# Reading an Interface: Designing a Binder Against a UpxY Family Antiterminator

The target, a UpxY family transcription antiterminator from Candidatus Parabacteroides intestinipullorum (possibly one domain of it): MIIPCENQEPASVWYALQTFYQKELEVEAYLKENGYTPFIPRLYRETVNAEGVKSRKLHPAVHNLLFLPKEDDGHRQTRILANCPVPVRVMRHRDTGEPYEIPDRQMVEFRAVCDPNYSNTFYTTRTFADERPGKRVRVKQGLFKGLEGKLVRYQSHYYVVVCLVDLGVFLRISRWYCEPLDD

The starting binder, a 67-residue miniprotein: QKYMTLKDLVLIFIDQAIENVDDEEDKEYLKSLYKKAKSLKDSDTGKLLEVLQEADELIIKEQEKKQ

Co-folded model of the target and the binder:
Amino acid sequence: MIIPCENQEPASVWYALQTFYQKELEVEAYLKENGYTPFIPRLYRETVNAEGVKSRKLHPAVHNLLFLPKEDDGHRQTRILANCPVPVRVMRHRDTGEPYEIPDRQMVEFRAVCDPNYSNTFYTTRTFADERPGKRVRVKQGLFKGLEGKLVRYQSHYYVVVCLVDLGVFLRISRWYCEPLDD
Amino acid sequence: QKYMTLKDLVLIFIDQAIENVDDEEDKEYLKSLYKKAKSLKDSDTGKLLEVLQEADELIIKEQEKKQ
């Protein structure tokens, strides 16, 4: 009776790709030339001089690693990956040989932290982030549902802060999407 | 089993590093990173990324020695 819509897609998932010798930018360029939009995780590294002046430098978060949205019909994607002039592999389960699949929900969270072009994200020093008052929360709804961090109010907006070794990552989120974590 | 979390990715990455690194001190350090990652929650995104970066550094060091 009802003809399935050809645009009705399953839940979106991603492949993890590995390359070697820090060639991830060459793989990215090749995939972009072929109409794909891979993701390479990057983090700003913030330095603060003695007068509090901030300097931001973009660094690879991890080398040799890319993520690529899985196509429903993977024939072209498989061919394009096989023809990459730089060695690249899809990460696979050792026992079955099947590719690992990362749910899009995980990629949204990962990109929120590691994609320099993601709006509503900014970075500070770890010290600045640690000094901000706030309670630990879990995000209960929205794109970042499940994220845990410190709920901070800064310059009239609310953020959930994810702390790394030398960096605080502020993700702008409505406080109404957050619930306190119990002590 | 089909779907992978960030924590799963970190654990797999470290397992691969352990297999590919020859130095015993580096292997022991990677095994300690594995234990640390395994004890973290899926929601410990920052700590998981730190562990991933530490493992990445050792893999890069190993690859440079083999060139």

Where does this binder sit? Its first residues run along a target loop from E98 to P103, where binder K2 and M4 pair backbone to backbone with target E101. Helix 1 follows, with L9 against target F67 and M91. Helix 3 sets L49 against a greasy patch of target F110, V113, C114 and L164, and D56 hydrogen-bonds to target H63. Helix 2 lies mostly away from the target.

Structures and binding outcomes here are all computed; nothing has been measured. Each variant is compared with the template, the best design so far, which at first is the starting binder.

## 1. Positions 3 and 60

What happens if the binder's loop residue goes Y to I at position 3, while helix 3 takes I to Q at position 60? The variant is predicted to bind more weakly than the template. Y3 touches target V13, E101 and P103; I3 keeps only P103. At the other end, I60 rests against target Q22 and H63, and Q60 stays on H63 while hydrogen-bonding to Q22. One likely cost is the smaller side chain at position 3, which covers less of the target, but the pair is tested together. The template stays as it was.

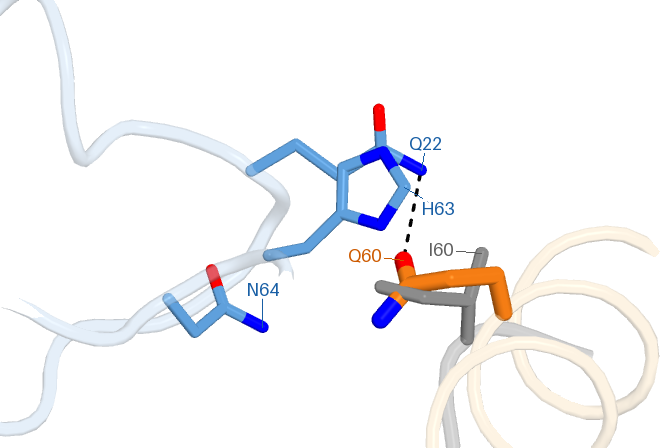
Close-up of I to Q at position 60, old side chain gray and new one orange, with target Q22, H63 and N64 in blue. In every panel, a dashed line is a polar contact in that particular model; the description keeps to bonds found in a majority of the models.

## 2. Positions 36, 50 and 54

Now consider three edits on helices 2 and 3: K to I at position 36, E to Q at position 50, and E to L at position 54. Where does the prediction put them? Behind the template, which is kept. Positions 36 and 54 have no steady target contact before or after. E50 is the one at work: it lies against target L164 and V165 and hydrogen-bonds to the backbone of V165, whereas Q50 only touches V165. Losing that hydrogen bond may contribute, though three edits at once leave the blame unassigned.

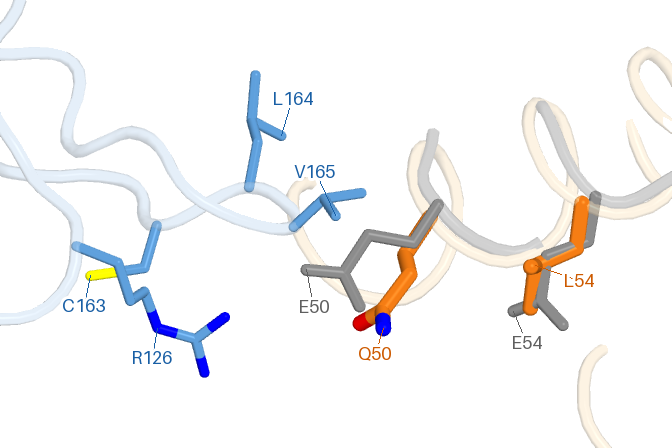
Close-up of E to Q at position 50 and E to L at position 54, old side chains gray and new ones orange, with target R126, C163, L164 and V165 in blue.

## 3. Position 3

What does Y to I at position 3 do by itself? Predicted affinity is much lower, and the template does not change. The contacts shrink as they did in the first variant: V13 and E101 are lost, and P103 remains. The backbone hydrogen bond from binder L6 to target Q106 disappears too. The likeliest reading is that isoleucine, smaller than tyrosine, leaves part of this loop uncovered. Notice that adding Q60 to the same edit gives a milder predicted loss, a hint that glutamine helps at position 60.

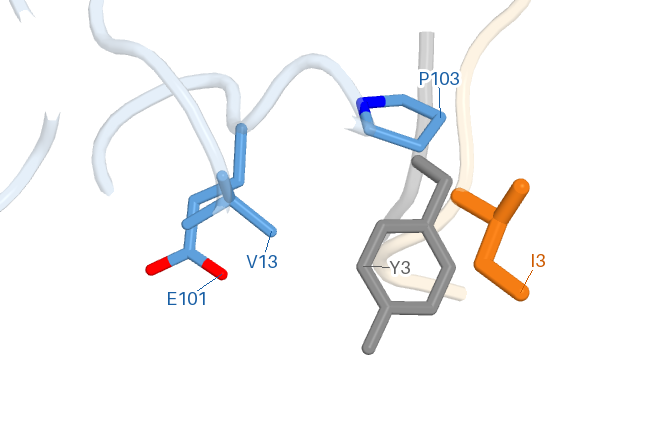
Close-up of Y to I at position 3, old side chain gray and new one orange, with target V13, E101 and P103 in blue.

## 4. Positions 3, 9 and 67

Suppose the tyrosine becomes a longer, flexible side chain instead, Y to M at position 3, along with L to M at position 9 and Q to W at position 67. How does that fare? It comes out far behind in the prediction, so the template holds. M3 keeps P103 but loses V13 and E101. M9 stays on target F67 and trades M91 for L65 and F110. W67 finds no steady contact, where Q67 had touched Y21. The reduced cover at position 3 may again matter, but the three edits cannot be separated.

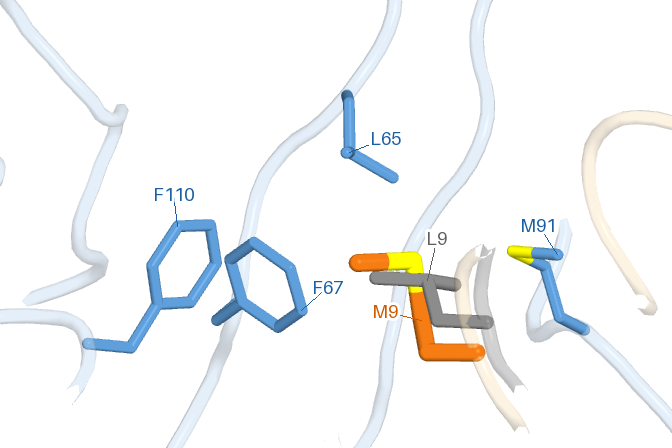
Close-up of L to M at position 9, old side chain gray and new one orange, with target L65, F67, M91 and F110 in blue.

## 5. Positions 3, 4 and 60

Take Y to I at position 3 and I to Q at position 60 once more, and add M to I at position 4. What changes? This variant is predicted to bind more tightly than the template, and all three edits are carried forward. I3 now touches both E101 and P103, and Q60 again hydrogen-bonds to Q22. I4 keeps every contact of M4: target Y100 and I102, plus the backbone pairing with E101. Since the first variant differs only at position 4, isoleucine there appears to tip the balance in this company, though its own contacts do not explain how.

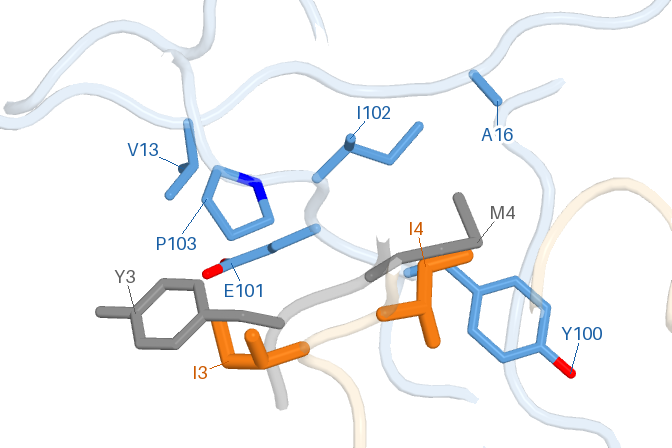
Close-up of Y to I at position 3 and M to I at position 4, old side chains gray and new ones orange, with target V13, A16, Y100, E101, I102 and P103 in blue.

## 6. Positions 3, 19 and 52

With isoleucine now in the template, what do I to M at position 3, E to Y at position 19 and L to M at position 52 bring? Practically no difference in predicted affinity, so the template is retained. M3 regains V13 beside E101 and P103, and M52 reaches L65 as well as V62. Y19, however, has no steady contact, where E19 formed a salt bridge with target R94. Gains and losses may cancel, but the prediction does not show which edit does what.

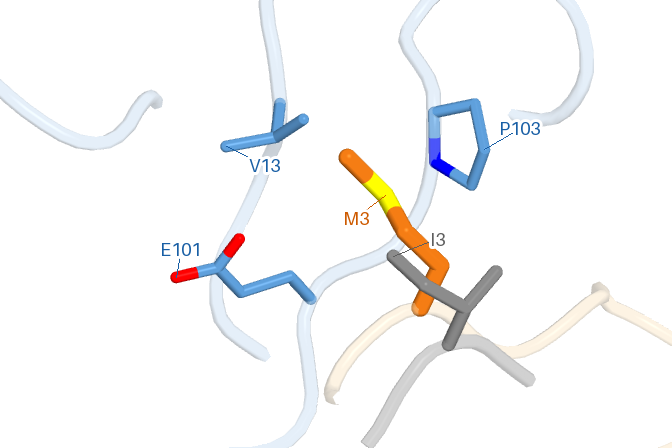
Close-up of I to M at position 3, old side chain gray and new one orange, with target V13, E101 and P103 in blue.

## 7. Positions 2, 19 and 49

What if three side chains are trimmed or made more polar: K to A at position 2, E to D at position 19, and L to N at position 49? Predicted affinity falls a long way, and the template survives. A2 keeps the backbone pairing with E101 but gives up the lysine's salt bridge to it. D19 still pairs with R94. N49 holds on to F110 but loses C114 and L164. A polar asparagine probably suits that greasy patch poorly, although the lost lysine may share the blame.

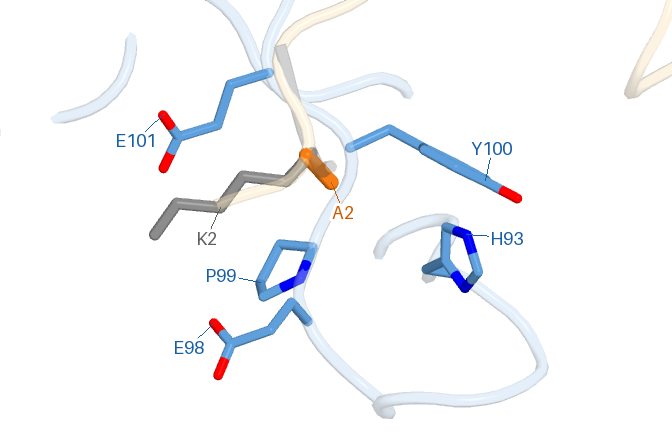
Close-up of K to A at position 2, old side chain gray and new one orange, with target H93, E98, P99, Y100 and E101 in blue.

## 8. Positions 12, 42 and 43

How does the interface respond to I to V at position 12, D to Y at position 42 and S to T at position 43? The variant is predicted to bind more weakly, and the template is unchanged. V12 still lies against target Y100. Y42 and T43 make only glancing contacts, the first with Q106, the second with E109, G146 and E148. Binder T5 loses its touch on Q106. These small shifts do not clearly explain the result.

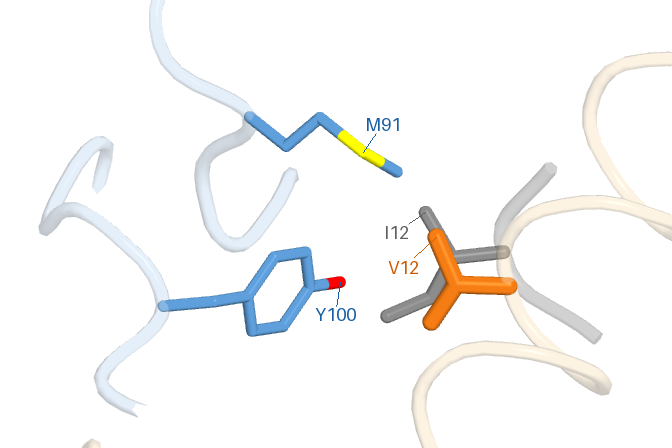
Close-up of I to V at position 12, old side chain gray and new one orange, with target M91 and Y100 in blue.

## 9. Positions 1 and 49

Position 49 returns, this time L to Y, joined by Q to S at position 1. What does the pair do? It comes out ahead in the prediction, and both edits enter the template. Q1 had merely grazed H93; S1 hydrogen-bonds through its backbone to target E98 and also hydrogen-bonds to E101. Y49 keeps F110 and C114, drops L164, and adds P41, A61 and V113. A large aromatic ring plausibly covers this greasy patch well, but the two edits are not separated.

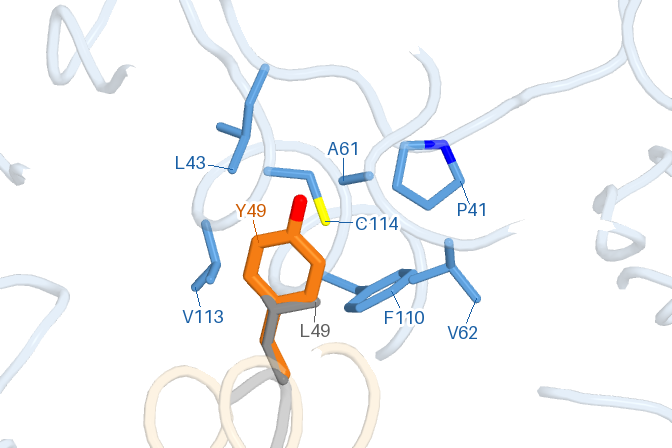
Close-up of L to Y at position 49, the old binder laid onto the new pose, old side chain gray and new one orange, with target P41, L43, A61, V62, F110, V113 and C114 in blue.

## 10. Positions 3 and 52

Can an aromatic ring at position 3, I to F, be combined with a much smaller side chain at position 52, L to A? This variant comes out far behind in the prediction, and the template stays. In the template, I3 rests on target P103 and L52 on V62. For the variant, the modelling yields no trustworthy placement, so new contacts cannot be read, nor can either edit be singled out.

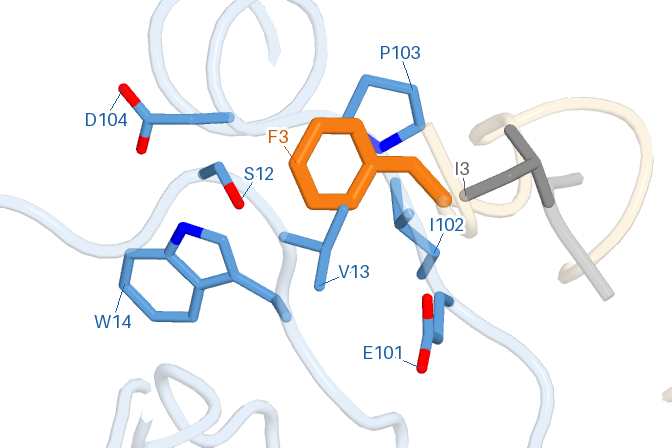
Close-up of I to F at position 3, the variant laid onto the earlier design's pose, old side chain gray and new one orange, with target S12, V13, W14, E101, I102, P103 and D104 in blue.

## 11. Positions 4, 29 and 54

What follows from putting methionine back, I to M at position 4, with Y to L at position 29 and E to H at position 54? Predicted affinity is essentially level, and the template is kept. M4 makes the same contacts as I4. L29 loses the tyrosine's touch on target V165, while H54 stays on L164, as E54 did. The preserved contacts at positions 4 and 54 fit a flat result, though opposing effects could hide within the trio.

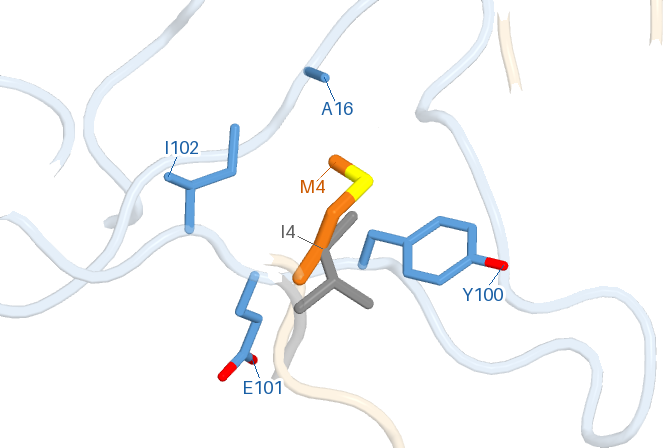
Close-up of I to M at position 4, old side chain gray and new one orange, with target A16, Y100, E101 and I102 in blue.

## 12. Position 53

Does a greasy side chain do more than a polar one in the middle of helix 3, with Q to I at position 53? The prediction sees no real difference, so the template remains. Q53 only brushes target L43, A61, V62 and L164; I53 settles more firmly on A61 and L164. The extra greasy contact may be offset by something the contact list does not show.

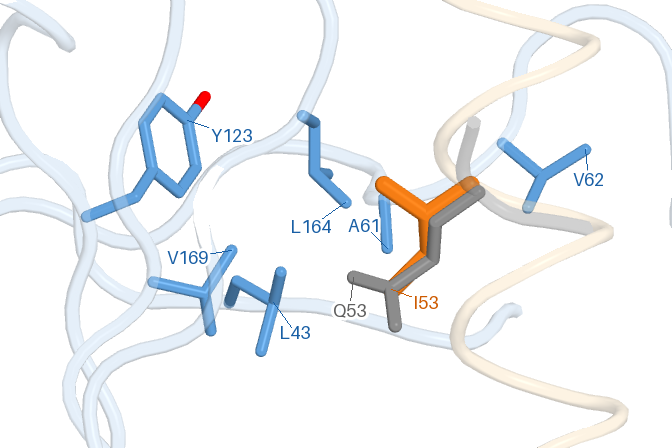
Close-up of Q to I at position 53, old side chain gray and new one orange, with target L43, A61, V62, Y123, L164 and V169 in blue.

## 13. Position 50

Here is E to Q at position 50 again, now alone. What does removing the charge do? The variant is predicted to bind more tightly, and Q50 joins the template. In this template E50 no longer hydrogen-bonds to V165; it simply lies against target V162, and Q50 does the same. With the contact unchanged, a plausible reason is that a neutral side chain is easier to place beside greasy valine than a charged one.

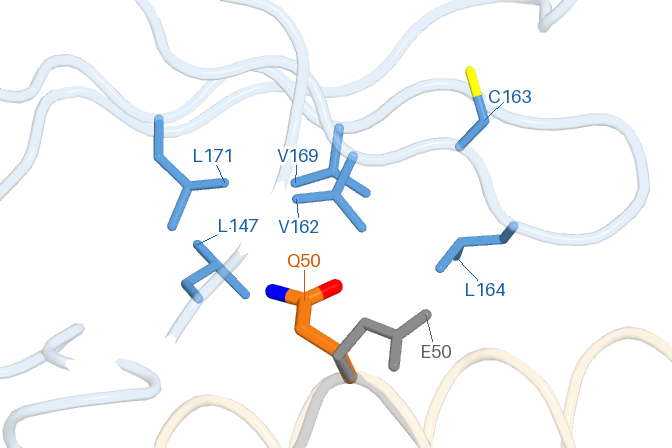
Close-up of E to Q at position 50, old side chain gray and new one orange, with target L147, V162, C163, L164, V169 and L171 in blue.

## 14. Position 12

What if helix 1 swaps grease for charge, I to K at position 12? Predicted affinity is lower, and the template keeps its isoleucine. K12 still rests on target Y100, but binder K2 loses Y100, T5 loses Q106, and E57 loses its hydrogen bond to the backbone of V165. A charged lysine is probably a poorer match than isoleucine for this partly greasy spot.

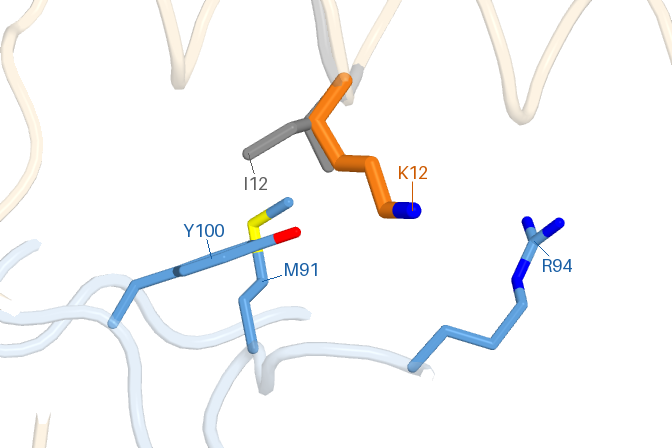
Close-up of I to K at position 12, old side chain gray and new one orange, with target M91, R94 and Y100 in blue.

## 15. Position 19

How much does the salt bridge between binder E19 and target R94 matter? E to A at position 19 removes it, and the prediction barely registers the change; the template stands. A19 has no steady target contact. The likely inference is that this charge pair adds little overall, perhaps because it is exposed to water.

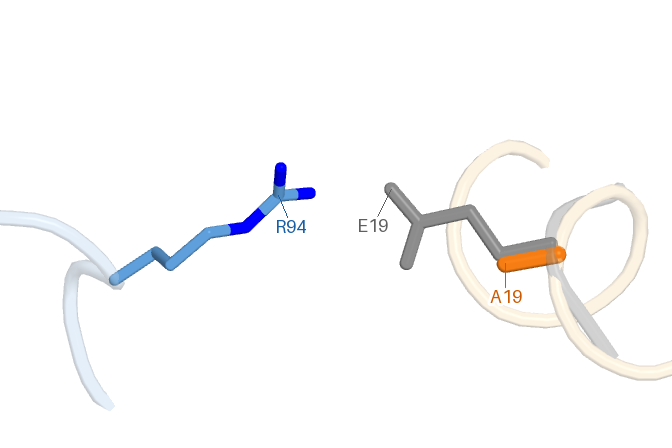
Close-up of E to A at position 19, old side chain gray and new one orange, with target R94 in blue.

## 16. Position 54

Finally, what does a large aromatic side chain do at E to W, position 54? It is predicted to bind about as well as the template, which is not replaced. W54 adds target V162 to the L164 contact that E54 already makes. Elsewhere, Y29 loses V165 and K47 loses its hydrogen bond to the backbone of G146, which may offset the gain.

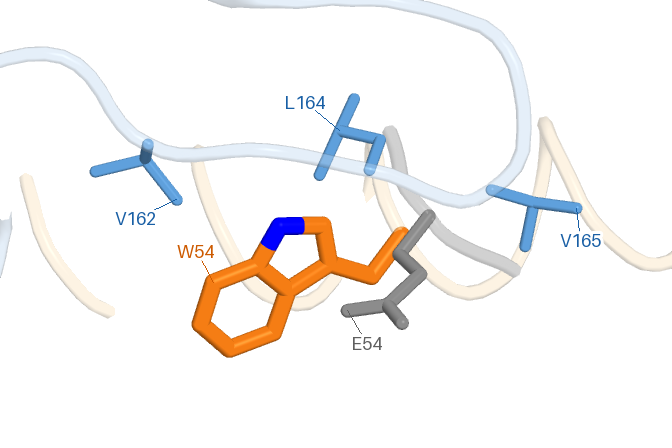
Close-up of E to W at position 54, old side chain gray and new one orange, with target V162, L164 and V165 in blue.

## The best design, and what this target wants

The template after position 50 changes is the overall best, predicted to bind far more tightly than the starting binder. It carries S1, I3, I4, Y49, Q50 and Q60: SKIITLKDLVLIFIDQAIENVDDEEDKEYLKSLYKKAKSLKDSDTGKLYQVLQEADELIQKEQEKKQ

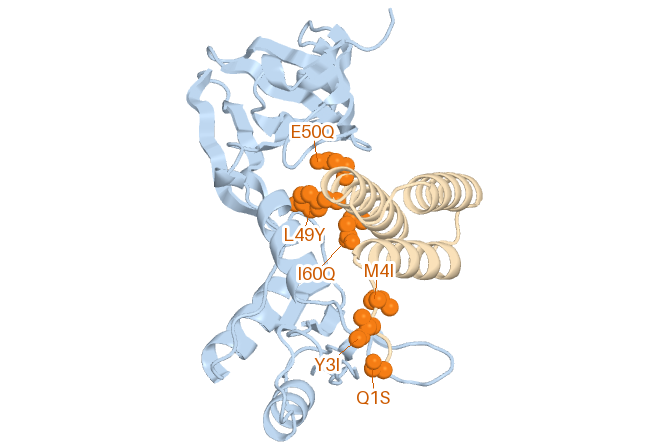
The whole final complex, target pale blue and binder pale orange, with the side chains that differ from the start as orange spheres.

What do the predictions favor? Along target E98 to P103, they favor a binder strand that pairs with E101 through its backbone, with greasy side chains at positions 3 and 4. Position 3 depends on its company: isoleucine loses heavily alone but belongs to the best design. Position 4 accepts isoleucine or methionine, with isoleucine helping in one setting.

Against F110, V113 and C114, position 49 favors a large, mostly greasy side chain; tyrosine arrives in a winning pair, asparagine in a losing trio. Position 12 favors isoleucine over lysine. Beside V162, neutral glutamine at position 50 beats glutamate in the later template, and glutamine at position 60 suits Q22 and H63.

Positions 19, 53 and 54 look tolerant, so they offer little predicted return. D56 on H63 and E57 on the backbone of V165 to L167 also hold the final interface, but neither is varied, so their importance remains untested. What to avoid is charge at position 12 and, more tentatively, small or polar replacements where the binder covers greasy target residues.